A binder to this site on a HAD family hydrolase from Desulfurella faces several kinds of chemistry at once. Nonpolar side chains from a strand, a helix and nearby loops lie among charged residues and exposed backbone groups, and covering any polar group means paying for the water it loses.

Target sequence: MEIEIFGMGSVSFKRIILDFNGTLAVSGVLKEGIKNILEKLSKEFEIHVVTGDTFSSAKEQLKDLDVKTVIAPLINQTAFKLDYAKSIGLSNLVAIGNGKNDSLMLKHAHLGICVIGQEGASIEAIQNSDIVVCDIISALELFVYPKRLVATLRT

Starting binder sequence: NDLAGEPPIPEAKFEEFLDLYLDFMEAGNKLAYEAQRLFGPDSAIAKETVRRVSEGQQRAFKALLRAERLREPQ

Co-folded model of the target and the binder:
Amino acid sequence: MEIEIFGMGSVSFKRIILDFNGTLAVSGVLKEGIKNILEKLSKEFEIHVVTGDTFSSAKEQLKDLDVKTVIAPLINQTAFKLDYAKSIGLSNLVAIGNGKNDSLMLKHAHLGICVIGQEGASIEAIQNSDIVVCDIISALELFVYPKRLVATLRT
Amino acid sequence: NDLAGEPPIPEAKFEEFLDLYLDFMEAGNKLAYEAQRLFGPDSAIAKETVRRVSEGQQRAFKALLRAERLREPQ
Repeated sequence: MEIEIFGMGSVSFKRIILDFNGTLAVSGVLKEGIKNILEKLSKEFEIHVVTGDTFSSAKEQLKDLDVKTVIAPLINQTAFKLDYAKSIGLSNLVAIGNGKNDSLMLKHAHLGICVIGQEGASIEAIQNSDIVVCDIISALELFVYPKRLVATLRT
Repeated sequence: NDLAGEPPIPEAKFEEFLDLYLDFMEAGNKLAYEAQRLFGPDSAIAKETVRRVSEGQQRAFKALLRAERLREPQ
């Protein structure tokens, strides 16, 4: 996706990194409508899901989608999520999350989006993001309807 | 750059490696979780198990990051 944003110039997004719990899922269960929108976005974006928890069965719930699911180590997940984001490339990266352990990847991605959903969001995640959205479907739809993204970021 | 001269990794081989990595991480998480349940989270055995599992997971994650750096762009 390449777009023009007044005040930012030409911006390009190629990859989306997502947290699972508290962002795509509530109580470990993938929210309704997520599969359909991720299937649509996977045609244009390389999609990565990084999770620290295997009890939500993130891999199984996402198995039919063209997404890469990665489990972070048990300890220091904030740093490891950033390290993964760096490995796939920060310069065209959208990061979407809600937790304190997402805060560094949200800060360093080209665009950070904090979702304040049913599990809430950390203050640090909010402060390190460029956009805050109260619904994950609405956050993902910014990349289906790029005029909404332009309107949010323009000066 | 210790990956200089390494051949690119085809997408299909990377996806297979990622699946194996996920199996390893899940097995480690299960061992750490069950050690805490069986022996108590404050027990010496549970604490050592969590530490050892985490150390192995960190090494596996570094291997995944190195494979990602060599993955063919899509």

The 74-residue minibinder lays its first helix along the target strand running from Lys68 to Ile71. Its second helix faces the target loop around Pro73 and the target helix carrying Phe80 and Tyr84. Nothing here is measured: all structures and outcomes are computed predictions. Each trial makes substitutions in the current lead, the best binder so far, which is initially the starting design.

Trial 1 makes p.Leu65Phe in the second helix, where leucine rests against target Asp83, Tyr84 and Ser87. Relative to the current lead, the substitution greatly weakens the predicted association. No reliable binding geometry emerges. The larger ring may not fit among the side chains surrounding it in this design.

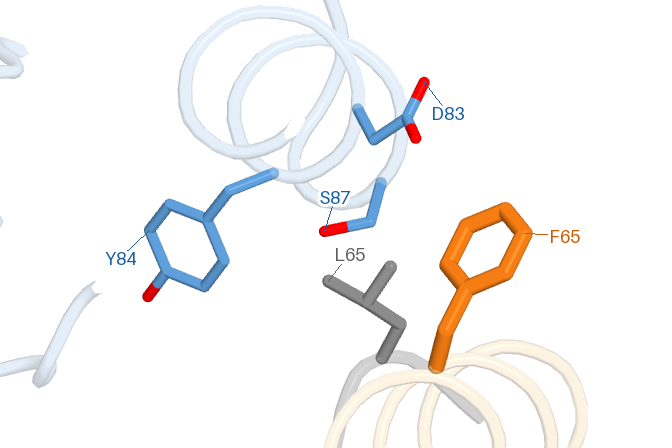
The p.Leu65Phe site, with the old side chain gray, the new one orange, and target Asp83, Tyr84 and Ser87 blue. Throughout, dashed lines are the polar contacts of just the one model drawn; the text goes by what most predictions agree on, which may be fewer bonds.

Trial 2, p.Tyr21Leu, replaces a first-helix tyrosine that hydrogen-bonds to the backbone of target Ile71. This sequence is predicted to bind more loosely, and its placement is uncertain. Leucine has no hydroxyl, so loss of that bond is the likely cost.

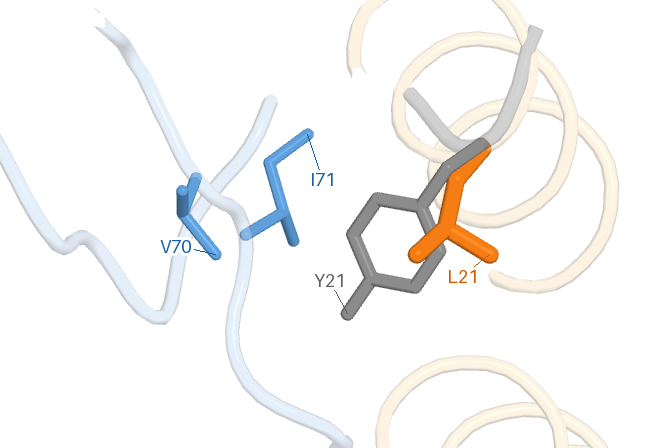
The p.Tyr21Leu variant overlaid on the earlier pose, beside target Val70 and Ile71.

Trial 3 combines p.Tyr33Glu/p.Leu65Tyr. Binder Tyr33, in the first helix, touches target Phe55, while binder Leu65 meets target Asp83, Tyr84 and Ser87. Versus the current lead, the variant is expected to be a far weaker binder and cannot be placed with confidence. Either lost aromatic contact or added bulk could be responsible.

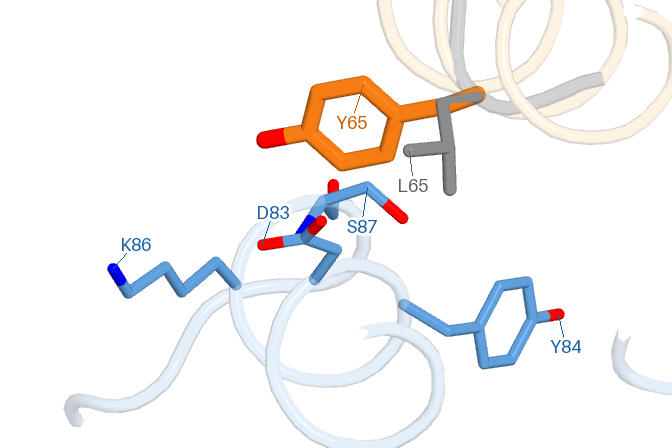
The p.Leu65Tyr site overlaid on the earlier pose, with target Asp83, Tyr84, Lys86 and Ser87.

Trial 4 makes p.Leu18His/p.Tyr21Arg in the first helix, where the leucine lies against target Lys68 and the tyrosine bonds to the backbone of target Ile71. Together they sharply weaken the modelled association, leaving no dependable pose. Both original contacts are probably disturbed, and arginine may be unwelcome near a lysine-bearing strand.

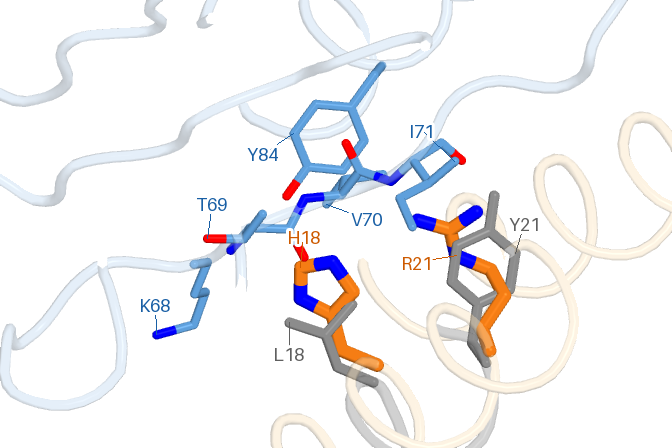
The p.Leu18His/p.Tyr21Arg variant overlaid on the earlier pose, with target Lys68 to Ile71 and Tyr84.

Trial 5, p.Glu11Trp, replaces a first-helix glutamate that forms a salt bridge with target Lys68. The tryptophan sequence is predicted to bind much more loosely, with no settled orientation. A bulky neutral ring cannot supply the charge pairing, which may help position this end of the helix.

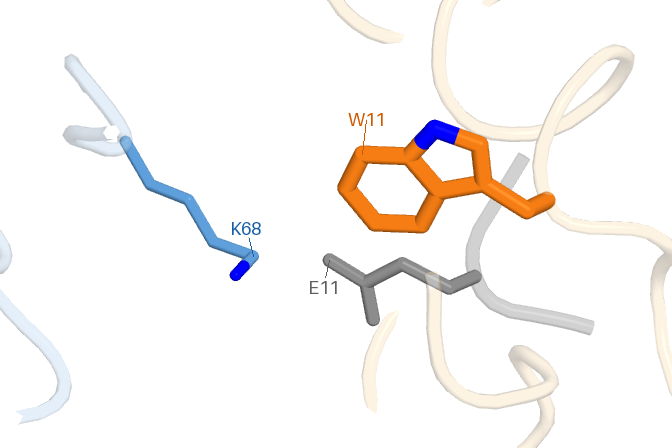
The p.Glu11Trp substitution beside target Lys68.

Trial 6 changes both helices with p.Met25Phe/p.Gln57Leu. The methionine covers target Ile71 and Pro73, while the glutamine touches target Pro73 and Leu74 and hydrogen-bonds to the latter's backbone. The variant is computed to be much the weaker binder, and its contacts are unresolved. Leucine cannot make that bond, and a rigid ring may fit less well than flexible methionine.

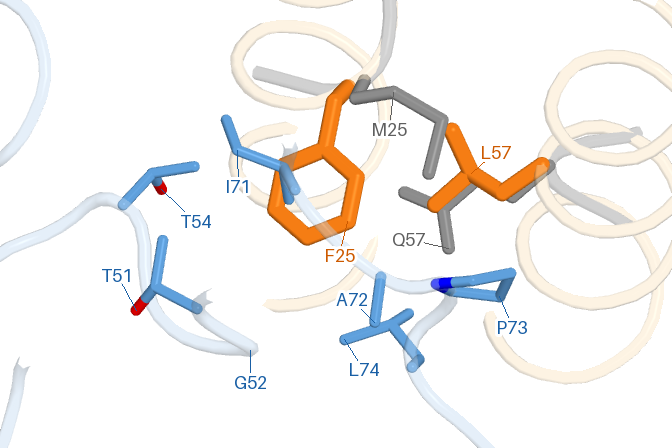
The p.Met25Phe/p.Gln57Leu variant overlaid on the earlier pose, near target Thr54 and Ile71 to Leu74.

Trial 7 is p.Tyr33Val/p.Glu68His. The tyrosine contacts target Phe55, and the second-helix glutamate lies against target Ser87 and Ile88, near the like charge of target Glu46. The pair greatly weakens the predicted association and yields no trustworthy pose. Any relief of repulsion seems to be outweighed, perhaps by lost packing.

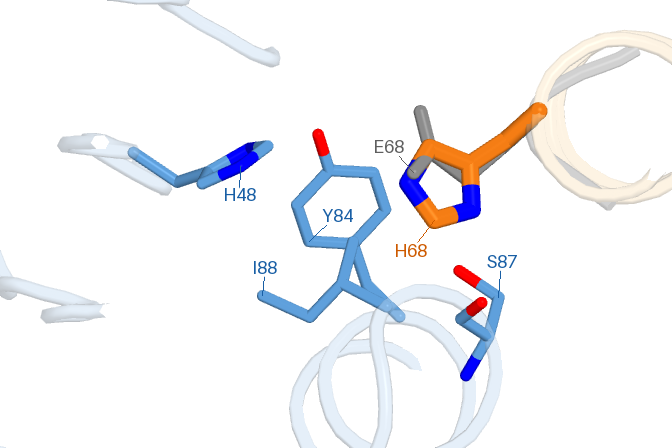
The p.Glu68His site overlaid on the earlier pose, with target His48, Tyr84, Ser87 and Ile88.

Trial 8 makes p.Asp19Ser/p.Arg71Asp. The first-helix aspartate only grazes target Lys59. The arginine, in the binder's terminal loop, pairs with target Glu46 and leans on target Lys68 despite their shared charge. This sequence is expected to bind far more loosely, and its position is ill defined. Charge reversal plausibly turns attraction to target Glu46 into repulsion, although the serine may contribute.

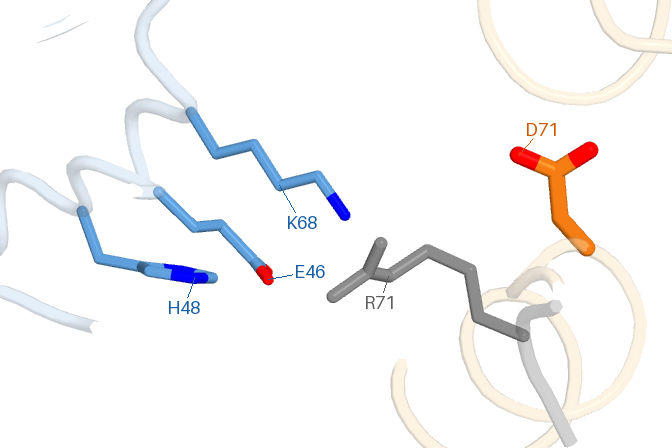
The p.Arg71Asp site with target Glu46, His48 and Lys68.

Trial 9, p.Gln57Lys/p.Leu65Asn, replaces the glutamine bonded to the backbone of target Leu74 and the leucine against target Asp83, Tyr84 and Ser87. Versus the current lead, this is predicted to be a much weaker binder. No clear pose results, possibly because the second helix loses both a polar anchor and a nonpolar contact.

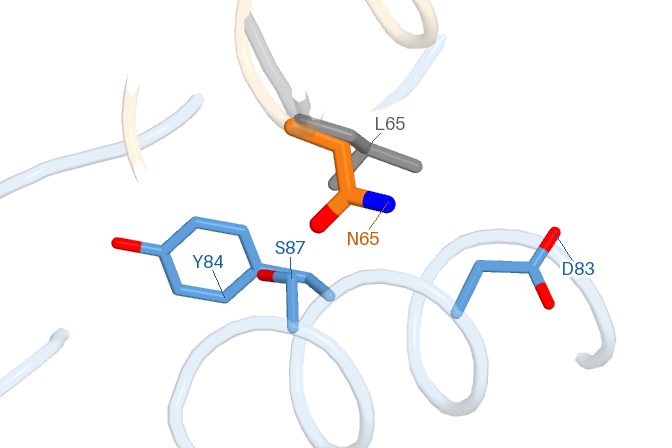
The p.Leu65Asn site overlaid on the earlier pose, with target Asp83, Tyr84 and Ser87.

Trial 10 combines p.Asp42Glu/p.Phe61Ala. The aspartate sits in a loop without lasting target contact, while the second-helix phenylalanine meets target Pro73, Phe80 and Tyr84. The modelled association is essentially unaltered, and neither substitution is kept. Alanine still touches target Pro73 and Phe80. Binder Gln58 trades contact with target Phe80 for a bond to the backbone of target Ile75, binder Leu65 reaches target Phe80, and binder Leu64 leaves target Val70. This rearrangement may offset the missing ring.

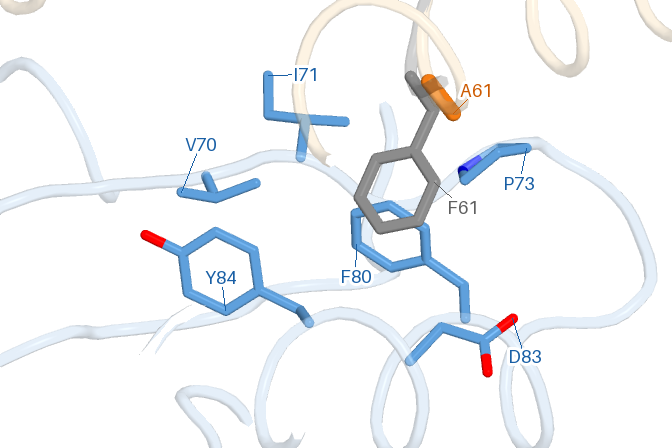
The p.Phe61Ala site with target residues including Pro73, Phe80 and Tyr84.

Trial 11, p.Asp19Leu, changes only the aspartate that brushes target Lys59. The sequence is predicted to bind more loosely and has no reliable placement. So slight a contact hardly explains the result, though longer-range attraction to the lysine may matter.

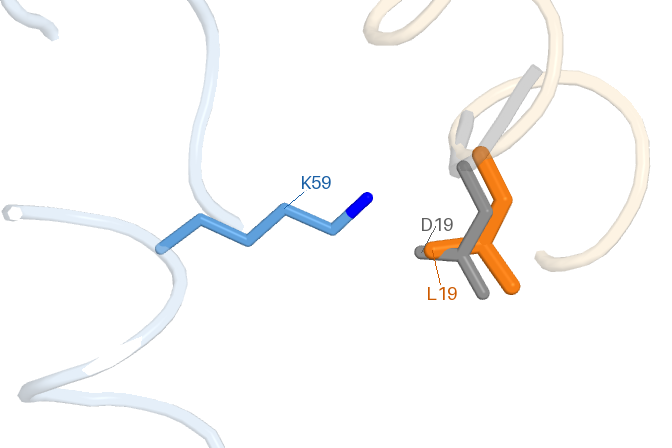
The p.Asp19Leu substitution beside target Lys59.

Trial 12 makes p.Phe61Trp/p.Leu65Val, one helical turn apart. The phenylalanine touches target Pro73, Phe80 and Tyr84, and the leucine touches target Asp83, Tyr84 and Ser87. The variant is expected to be a far weaker binder, with no convincing pose. Tryptophan may crowd the interface, while valine has less reach and suits helices less well.

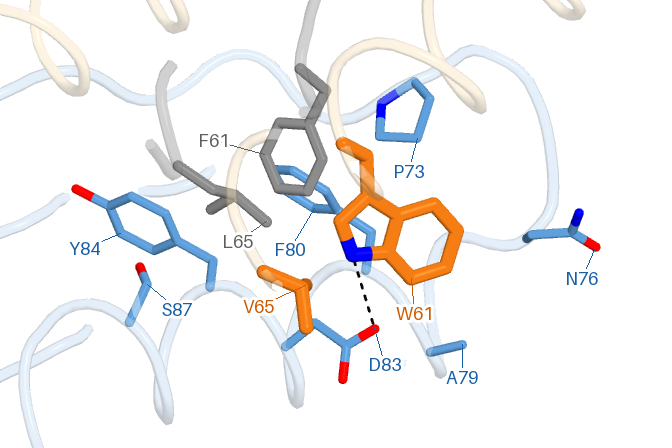
The p.Phe61Trp/p.Leu65Val pair with target residues including Pro73, Phe80, Tyr84 and Ser87.

Trial 13, p.Leu22Asn, replaces a first-helix leucine lying over target Lys59, Thr69, Val70 and Ile71. Relative to the current lead, it greatly strengthens the predicted association and is carried forward. Asparagine keeps contact with target Ile71 and hydrogen-bonds to the backbone of target Thr69 and Ile71. Its amide can both donate and accept, so it probably satisfies strand groups that leucine merely covers. The gain comes despite binder Gln58, Leu64 and Leu65 losing contact with target Pro73, Val70 and Ser87, respectively.

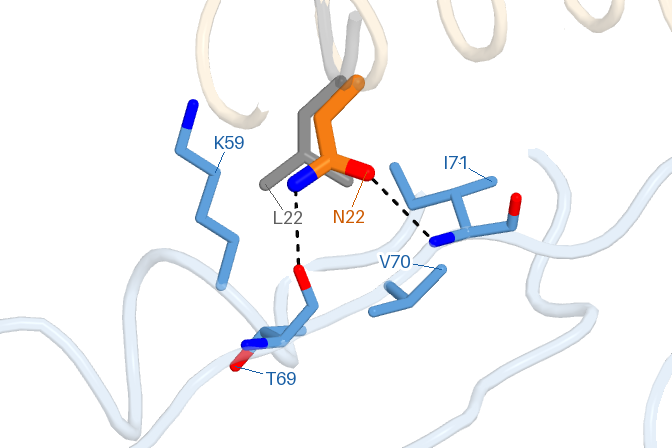
The p.Leu22Asn substitution with target Lys59, Thr69, Val70 and Ile71.

Trial 14 adds p.Leu18Glu/p.Gln58Thr. The leucine rests on target Lys68, and the second-helix glutamine now only skims target Ile75 and Asn76. This sequence is computed to bind much more loosely. Glutamate makes only glancing contacts and threonine none that persist, while binder Phe14 and Glu26 lose their packing against target Lys68 and Ile71, respectively. Position 18 may need to cover the lysine's hydrocarbon stem, though the two substitutions cannot be separated.

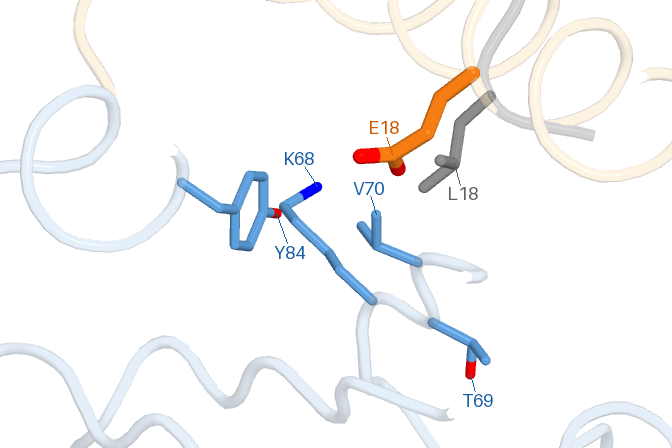
The p.Leu18Glu site with target Lys68, Thr69, Val70 and Tyr84.

Trial 15 is p.Leu65Asn/p.Arg71Asn. The leucine now touches target Asp83 and Tyr84, and the arginine pairs with target Glu46 alongside target Lys68. Versus the current lead, the variant is predicted to be much the weaker binder. Binder Asn65 touches only target Ser87, and binder Asn71 has no stable partner. Lost packing and the missing salt bridge could both contribute.

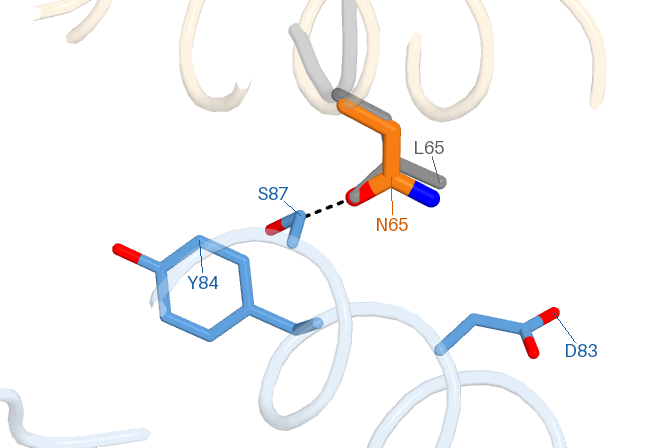
The p.Leu65Asn site with target Asp83, Tyr84 and Ser87.

Trial 16, p.Gln57Val/p.Arg71Pro, replaces the glutamine bonded to target Leu74 and the arginine paired with target Glu46. The substitutions severely weaken the modelled association. Neither new residue holds a contact, and binder Phe14 and Leu18 come away from target Lys68. Binder Asn29 gains a bond to the backbone of target Ala72, binder Phe61 meets target Val70, and binder Lys62 pairs with target Asp83, but these apparently fail to compensate.

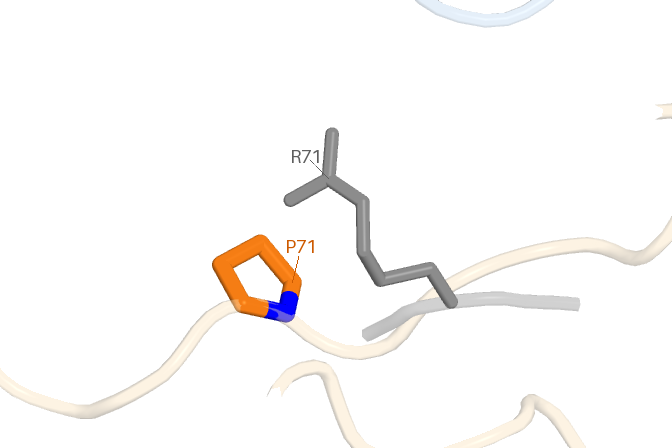
The p.Arg71Pro site, with the old binder overlaid on the new pose and no target residue near enough to draw.

Trial 17 combines p.Phe61Ala/p.Leu65Phe. In the current lead, both original residues touch target Asp83 and Tyr84, and the phenylalanine also meets target Phe80. The new sequence is predicted to bind more tightly and becomes the current lead. Binder Ala61 touches target Phe80, while binder Phe65 spans target Phe80, Asp83, Tyr84 and Ser87. Binder Leu64 and Arg69 reach target Tyr84 and Ser87, respectively. Binder Glu26 leaves target Ile71 to bond with target Ser56, and binder Tyr33 leaves target Phe55.

Alanine plausibly makes room for the ring that fares poorly in trial 1. Binder Asn22 is also absent from that trial, however, so the coupling remains an inference.

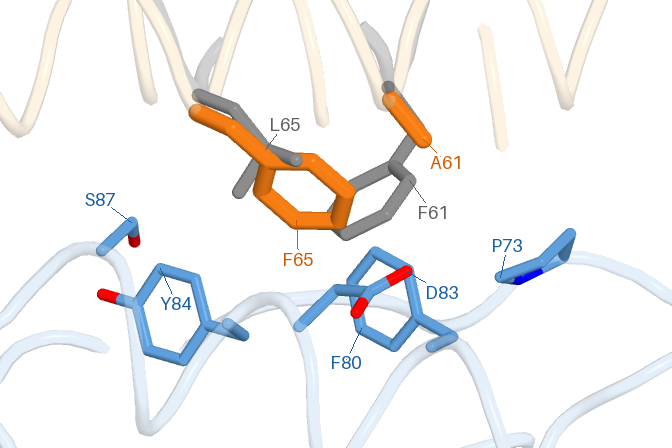
The p.Phe61Ala/p.Leu65Phe pair with target Pro73, Phe80, Asp83, Tyr84 and Ser87.

Trial 18, p.Glu26Thr, replaces a first-helix glutamate that touches target Phe55 and hydrogen-bonds to both the backbone and side chain of target Ser56. The variant is expected to be about as good a binder as the current lead and is not adopted. Threonine retains a bond to target Ser56, which may be enough here.

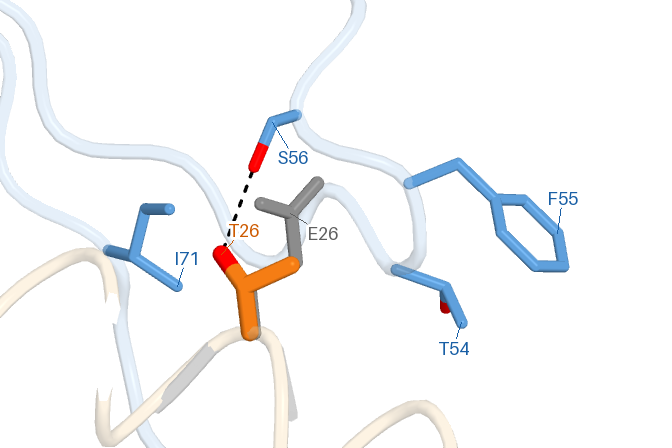
The p.Glu26Thr substitution with target Thr54, Phe55, Ser56 and Ile71.

The best design overall carries p.Leu22Asn/p.Phe61Ala/p.Leu65Phe. It is predicted to bind far better than the start, and its interface is modelled with confidence.

Final binder sequence: NDLAGEPPIPEAKFEEFLDLYNDFMEAGNKLAYEAQRLFGPDSAIAKETVRRVSEGQQRAAKALFRAERLREPQ

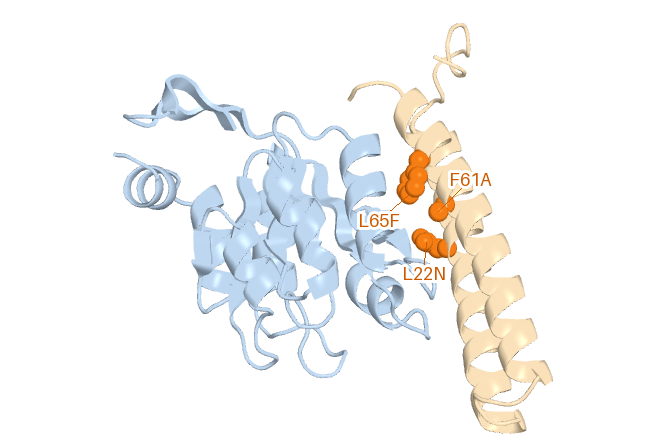
The whole final complex, with the target pale blue, the binder pale orange and the side chains that differ from the start as orange spheres.

The predictions favor a binder that offers polar partners to this target's exposed backbone. The clearest case is asparagine at binder position 22, bonding to target Thr69 and Ile71, with binder Tyr21 alongside. Binder Gln57 and Gln58 extend the pattern to target Leu74 and Ile75, although they are tested only in paired substitutions. Against the target helix, the preferred arrangement is a small residue at binder position 61 with phenylalanine at 65. Binder position 26 accepts either glutamate or threonine as a partner for target Ser56.

Around these contacts, the predictions favor acidic residues at binder positions 11 and 19, facing target Lys68 and Lys59. Less directly, they support arginine at binder position 71 for target Glu46, and nonpolar side chains at binder positions 18 and 25. They disfavor large rings at both 61 and 65, a short polar residue at 65, and substitutions that strip away the salt bridges or the hydrogen bonds to the target strand.